Mutating a minibinder against constitutive fructose permease

The target was constitutive fructose permease: MIDENLIKINLICESQDEVFHYLATLVVDNGYANNTESVVQALKLRESEGTTGMMEGFAIPHAKDKSIVKPSIAILKLKTGVEWHSMDGQLINNVIALFIPEKEAGTTHLKVLSQIARLLVNKTFKEKIKEADTILELKELLTEKLDLTS

The starting minibinder was: LKLFFLKKFQKSLQLLLVILKQLSPRASEEEFKEIVKESFEEEAGEDADKYIFRVENNEVYFRPKKGALQ

A model of the two together, with the target as the first chain:
């Protein structure tokens, strides 16, 4: 289930670090995690293993951490592109972030990442995300396409 | 699957493999192969068994079995 409180549009961040801190604050403020700095460090740890910036302005930052108390997906549409050292060198405007409790490690994490990856190979989906203007549009689009149980 | 979709389909599965490996660098090769195979099978539906399907050396291959698509 996609929580609309974790969807933000027209957001201005000047760096990946600001995006990571914004994401961490967002999930803590909404009860999905209980330690902002721990979530930031988990995001940075994953990024150190290789960029989470994919192609065409999309990034999939993700974290598994003890401070995450329930799984969530956050969506940020950035007003201006942010440097992410992505696979194709483009700046990032669309962030789809995944947060998983450490006790749910393994197959759940990979399964959800697989679902997100399958959406990113879909041209129509990417066009719809880029064109979406409201939180409700984004929520409906992602809820229709993501199934956290299968 | 229709013939004109085969090129697009192969490219999308290849891209999926690339994205998965980047997003999950600690996952096993067998996990990646199973995910890509599942995606192939979901799209191909009942025609899935009419194809040879392989994932090797970061490449996705599928092609019709001889005589399967006459």
């Amino acid at each position: 289930m996609i929580d609309e409180n974790l969807i933000k549009i027209n957001l201005i961040c000047e760096s990946q670090d600001e995006v990571f801190h914004y994401l961490a604050t967002l999930v803590v403020d909404n009860g999905y995690a209980n330690n902002t700095e721990s979530v930031v460090q988990a995001l940075k740890l994953r990024e150190s293993e290789g960029t989470t910036g994919m192609m065409e302005g999309f990034a999939i930052p993700h974290a598994k951490d003890k401070s995450i108390v329930k799984p969530s997906i956050a969506i940020l549409k950035l007003k201006t592109g942010v440097e992410w050292h992505s696979m194709d060198g483009q700046l990032i405007n669309n962030v789809i972030a995944l947060f998983i409790p450490e006790k749910e490690a393994g197959t759940t994490h990979l399964k959800v990442l697989s679902q997100i990856a399958r959406l990113l190979v879909n041209k129509t989906f990417k066009e719809k995300i880029k064109e979406a203007d409201t939180i409700l549009e984004l929520k409906e689009l992602l809820t229709e396409k993501l199934d956290l149980t299968s | 699957l229709k013939l004109f979709f085969l090129k697009k389909f192969q490219k999308s599965l290849q891209l999926l493999l690339v994205i998965l490996k980047q997003l999950s660098p600690r996952a096993s090769e067998e996990e990646f192969k199973e995910i890509v195979k599942e995606s192939f099978e979901e799209e191909a539906g009942e025609d899935a068994d009419k194809y040879i399907f392989r994932v090797e050396n970061n490449e996705v291959y599928f092609r019709p079995k001889k005589g399967a698509l006459q």

All structures and binding effects described here were computed, not measured.

The first mutant combined L15R, L16F and I35M, and was predicted to be neutral. On the binder's first helix, Arg15 gave up leucine's contacts with target Met55 and Val121 for a salt bridge to Glu56, but also came near the like-charged Lys126. Phe16 added a contact with target Ser114, while Met35, on the second helix, kept isoleucine's partners. Gains and losses may have cancelled, and the parent sequence stayed unchanged.

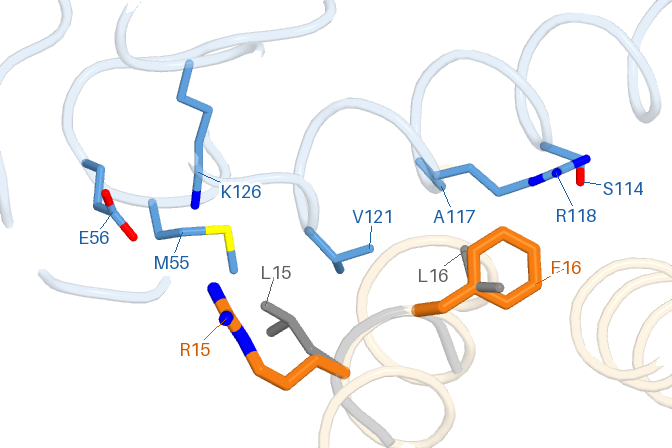
L16F and L15R near target Met55, Glu56, Ser114 and Lys126, with old side chains gray, new ones orange and target residues blue. Throughout, dashed lines are the polar contacts of just the one model drawn; a bond that most other predictions lack is treated as absent in the text.

With I19A, Q22K and L23Q, predicted binding was much weaker. No reliable complex emerged, so only the old contacts offer clues. Binder Ile19 and Leu23 had covered a hydrophobic patch including target Met54, Met55 and Ile60, and Gln22 had hydrogen-bonded to the backbone of target Thr51. Smaller or polar replacements probably covered that patch poorly.

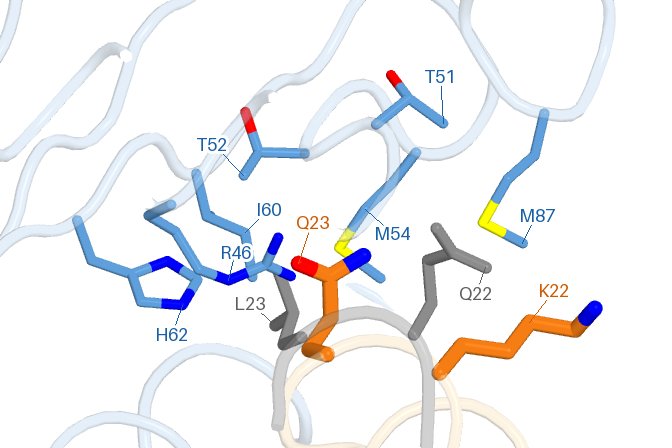
L23Q and Q22K with target Arg46, Thr51, Met54 and Ile60.

Together, L20F, A27V, E31D and I35L were predicted to diminish binding greatly. Binder Phe20 reached target Leu113 but left Ala117. Val27 still met target Leu110, whereas the shorter Asp31 lost it and Leu35 only grazed it, also losing Ser114. The second helix seemed to have loosened its hold.

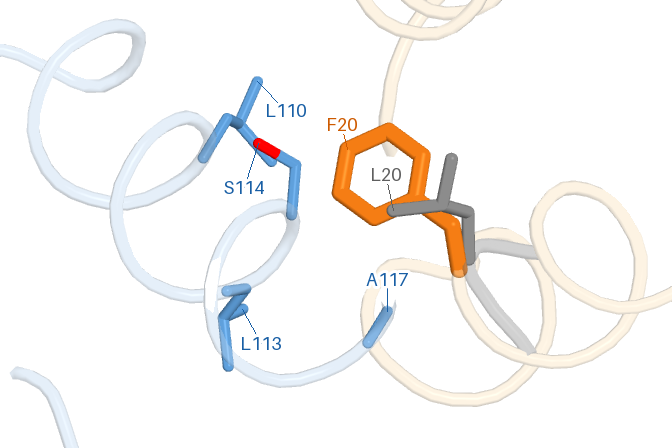
L20F with target Leu110, Leu113, Ser114 and Ala117.

A mutant carrying I19M, Q22N, S24I and A27I was predicted to bind more weakly. Binder Met19 added target Leu120, and Ile24, in the loop after the first helix, settled against target Leu110 and Leu113. Ile27 stayed beside Leu110. However, Asn22, a carbon shorter than glutamine, lost target Thr51 and Met54, which may have outweighed the new hydrophobic contacts.

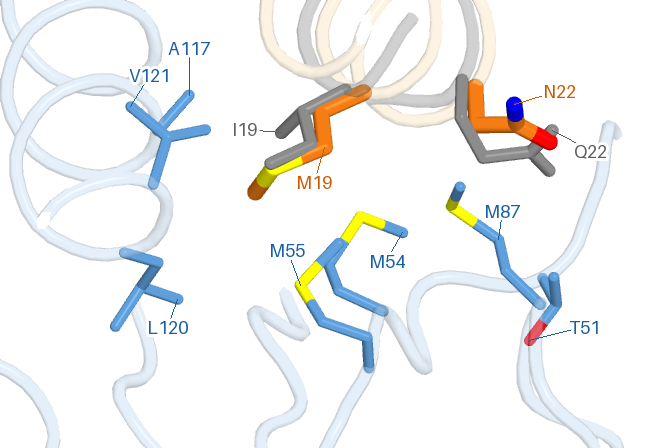
I19M and Q22N with target Thr51, Met54, Met87 and Leu120.

The set L15N, I19Q, Q22L and E42N was predicted to be strongly deleterious, and gave no trustworthy binding arrangement. It put polar amides where the binder had met target Met55, removed the side chain that hydrogen-bonded to target Thr51, and took away the charge paired with target Arg118. Any of these could have contributed.

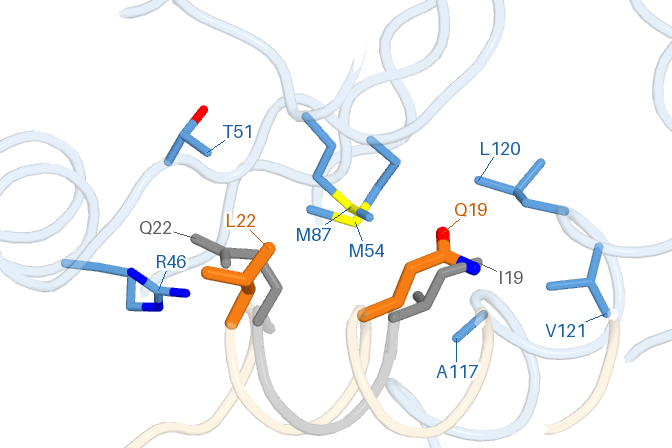
Q22L and I19Q with target Thr51, Met54, Met87 and Ala117.

Next came S24I, E31H and I35Q, which were predicted to boost binding. Where serine had only brushed the surface, binder Ile24 lay against target Leu110, Leu113 and Ser114. His31 kept Leu110 and added a hydrogen bond to Ser114, while Gln35 left Leu110 and hydrogen-bonded to target Arg118. Matching a hydrophobic side chain to the leucines and polar ones to their polar neighbors plausibly helped, although no single mutation could be credited. This mutant became the parent sequence.

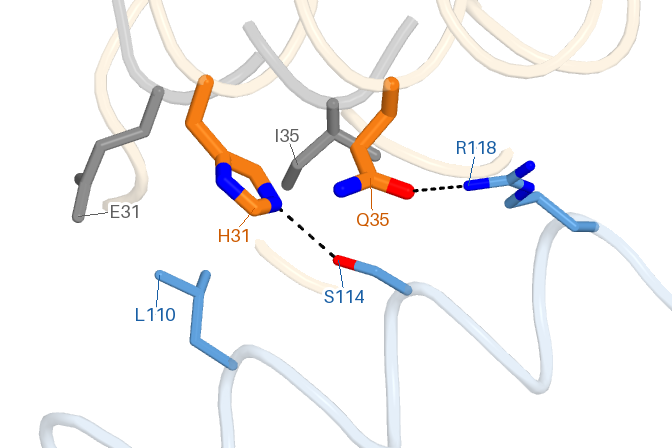
I35Q and E31H with target Leu110, Ser114 and Arg118.

Adding S12R, P25R, Q35K and E42M made predicted binding much weaker. Binder Lys35 lost the hydrogen bond to target Arg118, and Met42 could touch that arginine but not form a salt bridge. Arg25 bonded to the backbone of target Glu49 but sat near the positive Arg46, while Arg12, like serine, hardly reached target Val121. Extra positive charge probably suited these target arginines poorly.

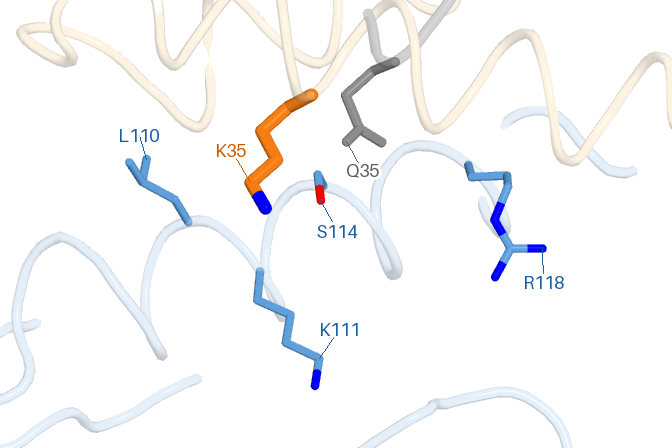
Q35K with target Leu110, Lys111, Ser114 and Arg118.

The mutant with K11R, I19M and Q22I was predicted to bind far more weakly, and could not be placed dependably on the target. Binder Lys11 had made no lasting contact, and Met19 had fitted the surface in an earlier model. That left Ile22 as a reasonable suspect, since its side chain could not hydrogen-bond to target Thr51.

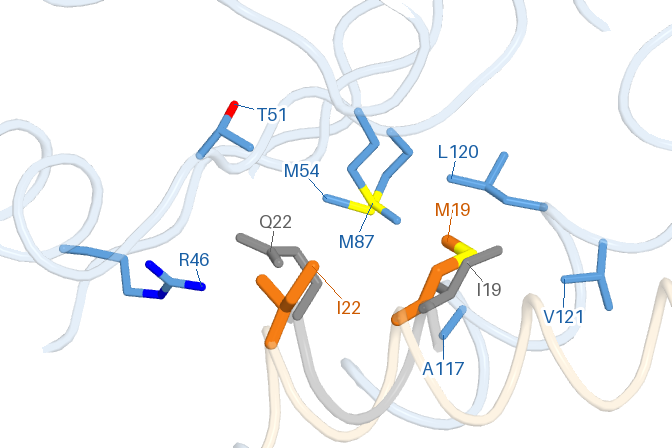
Q22I and I19M with target Thr51, Met54, Met87 and Leu120.

For I19W, I24F and E38D, the prediction was a large drop in binding. Binder Trp19 left target Met55 and reached Met54, Ile60 and Val121, but its neighbors Leu20 and Leu23 lost target Ala117. Phe24 lost target Ser114, and His31's hydrogen bond to it disappeared. The bulky rings may have pushed the binder out of position. The shorter Asp38 also lost the salt bridge that Glu38 had made with target Arg118.

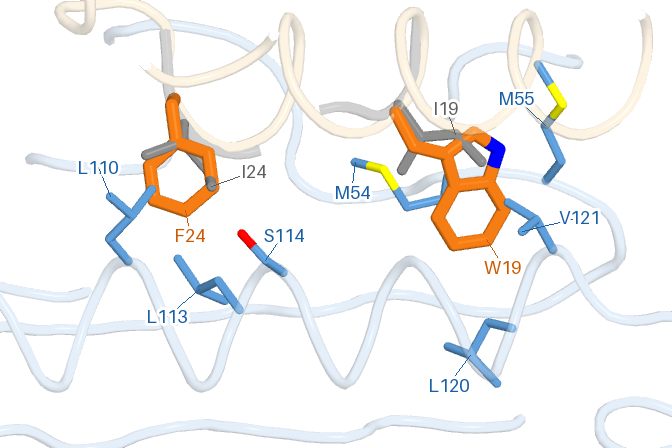
I19W and I24F with target Met54, Met55, Leu110 and Leu113.

Introducing I19L, L20R and R26N was predicted to diminish binding sharply. Binder Leu19 moved to target Met54 and Met87, abandoning Met55, Ala117 and Leu120. Arg20 bonded to the backbone of target Ser114 but lost Ala117, Asn26 lost the salt bridge to target Glu49, and His31 let go of both its partners. Leucine was as hydrophobic as the isoleucine it replaced, so shape may also have mattered at position 19.

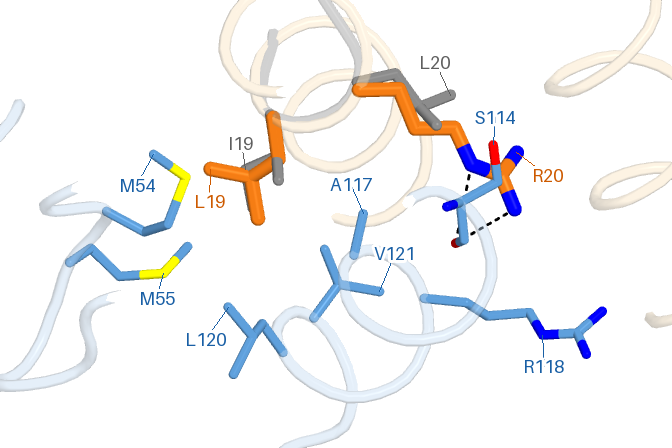
I19L and L20R with target Met54, Met55, Ser114 and Ala117.

Predicted binding was much weaker with I24V, A27P and E38D, which produced no credible complex. Valine offered target Leu110 and Leu113 less surface, proline may have distorted the binder's loop, and aspartate had less reach toward target Arg118. Without a dependable structure, these explanations remained tentative.

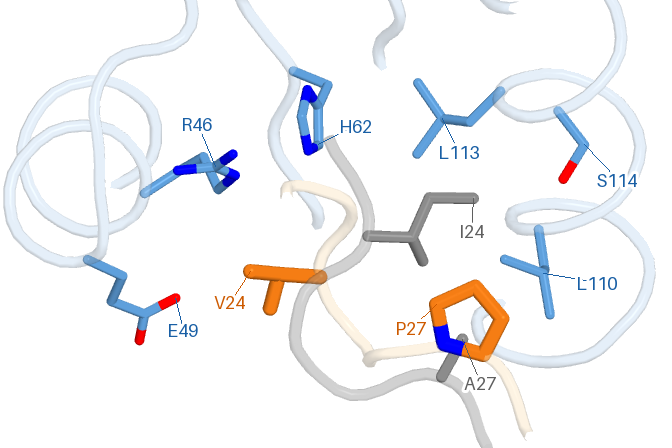
I24V and A27P with target Arg46, Glu49, Leu110 and Leu113.

The combination L20H, R26F, A27L and Q35M was predicted to be highly deleterious. Binder His20 gained a hydrogen bond to target Ser114, and Leu27 and Met35 both met target Leu110, but His31 lost both of those residues, as though crowded out. Met35 also lacked glutamine's bond to target Arg118, and Phe26 lost the salt bridge to target Glu49.

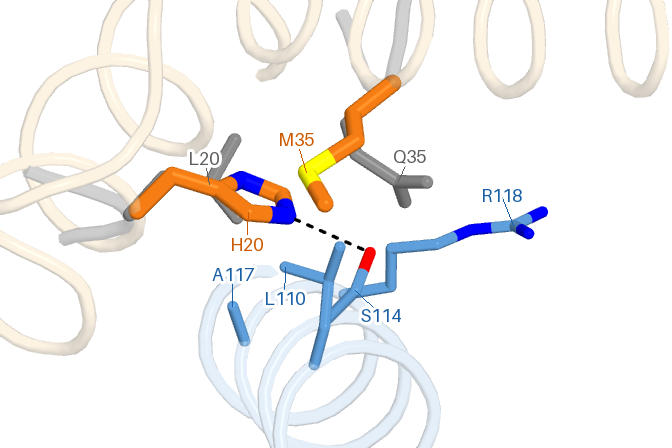
L20H and Q35M with target Leu110, Ser114, Ala117 and Arg118.

Another mutant paired Q22R with the reversions I24S and H31E, and was predicted to bind more weakly. Binder Arg22 lost target Thr51 and Met54, Ser24 only skimmed target Leu110 and Leu113, and Glu31 made no hydrogen bond to target Ser114. Gln35 switched its bond from target Arg118 to Ser114. The result fitted a useful role for Ile24 and His31, but could not be separated from the loss of Gln22.

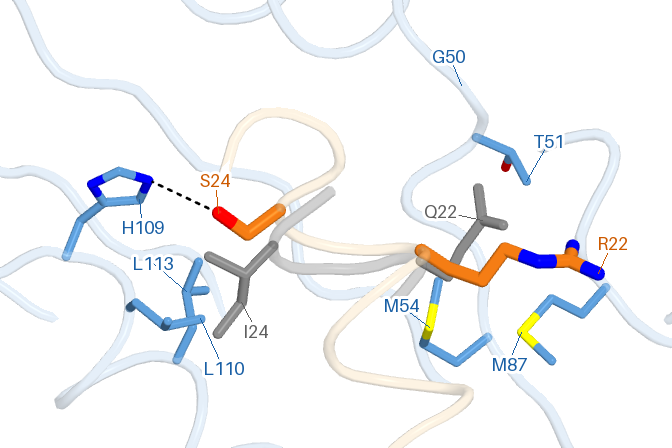
Q22R and I24S with target Thr51, Met54, Leu110 and Leu113.

With S12M, L15T, I19M and K50D, the binder was predicted to bind more tightly. Its Met12 made firm contact with target Val121, which serine had scarcely reached, and the smaller Thr15 kept target Met55 and Val121. Met19 added target Met54 while holding Met55, Ala117 and Leu120. Position 50 stayed clear of the target, and binder Arg26 lost its salt bridge. Flexible methionines probably filled the hydrophobic surface better, and unlike the earlier I19M mutants, this one retained Gln22. It became the new parent sequence.

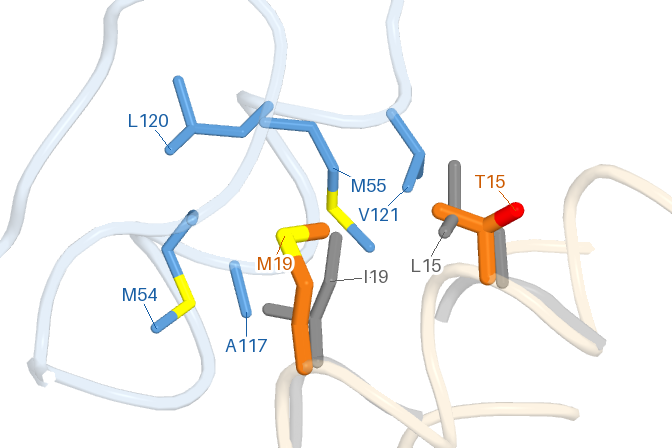
I19M and L15T with target Met54, Met55, Leu120 and Val121.

The mutations Q22R, L23V, I24K and E42R were predicted to weaken binding severely, leaving no convincing bound structure. They removed the glutamine at target Thr51, shortened the side chain against target Met54 and Ile60, and put a charge where the binder had met target Leu110 and Leu113. They also replaced a partner of target Arg118 with a residue likely to repel it.

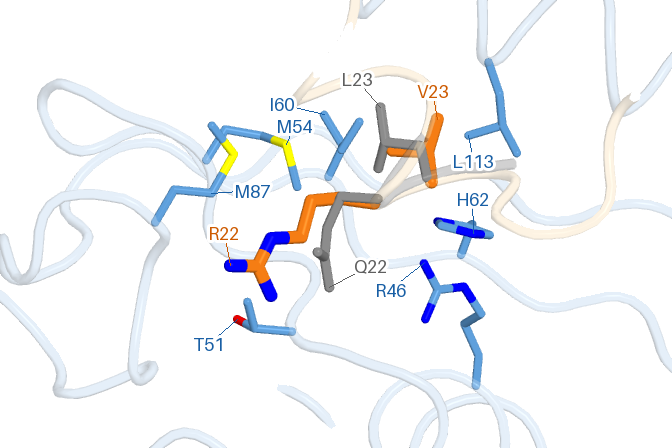
Q22R and L23V with target Arg46, Thr51, Met54 and Ile60.

Combining F5R, Q22N, H31Q and Q35I gave weaker predicted binding. Binder position 5 had no lasting target contact before or after. Asn22 kept its backbone bond to target Arg46 but lost Thr51, Met54 and Met87. Gln31 and Ile35 lost the hydrogen bonds to target Ser114 and Arg118, respectively. These missing polar contacts were a likely cause, and the parent sequence was kept.

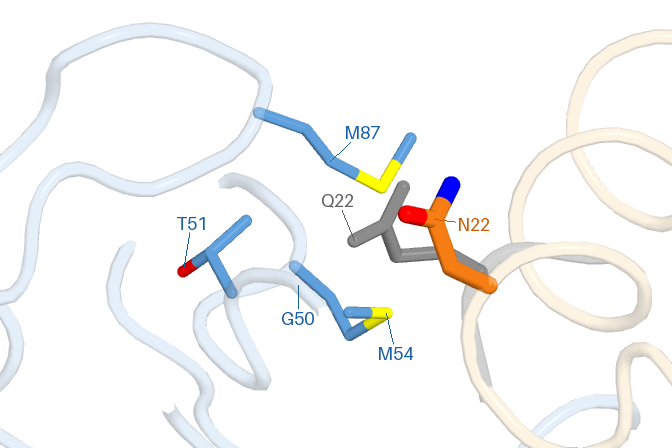
Q22N with target Gly50, Thr51, Met54 and Met87.

The best design overall carried S12M, L15T, I19M, S24I, E31H, I35Q and K50D. It was predicted to bind more tightly than the start, with a confidently modelled interface: LKLFFLKKFQKMLQTLLVMLKQLIPRASEEHFKEQVKESFEEEAGEDADDYIFRVENNEVYFRPKKGALQ

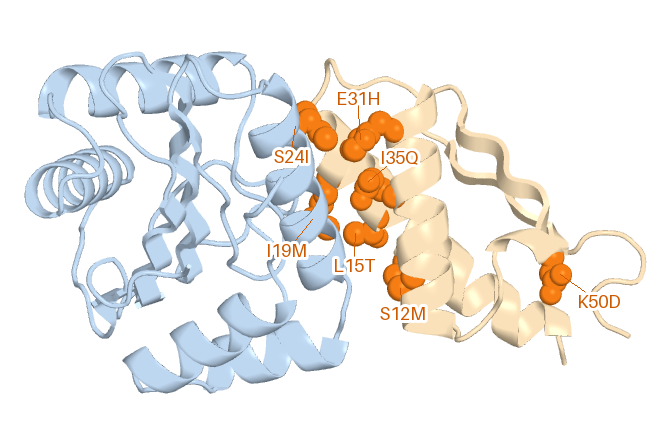
The final complex, with the target pale blue, the binder pale orange and side chains that differ from the start as orange spheres.

Because mutations always came in groups, the lessons rested on recurring patterns. The predictions favored nonaromatic, hydrophobic side chains across the middle of the interface. Binder Met19 and Leu23 covered the target patch formed by Met54, Met55, Ile60 and Leu120, Leu20 met target Ala117, and Ile24 met target Leu110 and Leu113. Nearby, Met12, Thr15 and Leu16 surrounded target Val121.

Around that core, the predictions favored polar side chains with the right reach. Binder Gln22 bonded to target Thr51, and every mutant replacing it had weaker predicted binding. His31 suited target Ser114, while Gln35 and the glutamates at 38 and 42 suited target Arg118.

The predictions argued against aromatic rings at binder positions 19, 20 and 24, strongly polar or charged residues in that core, and larger residues in place of Ala27. They also disfavored shortening Gln22 or Glu38 and putting positive charge opposite target Arg46 or Arg118.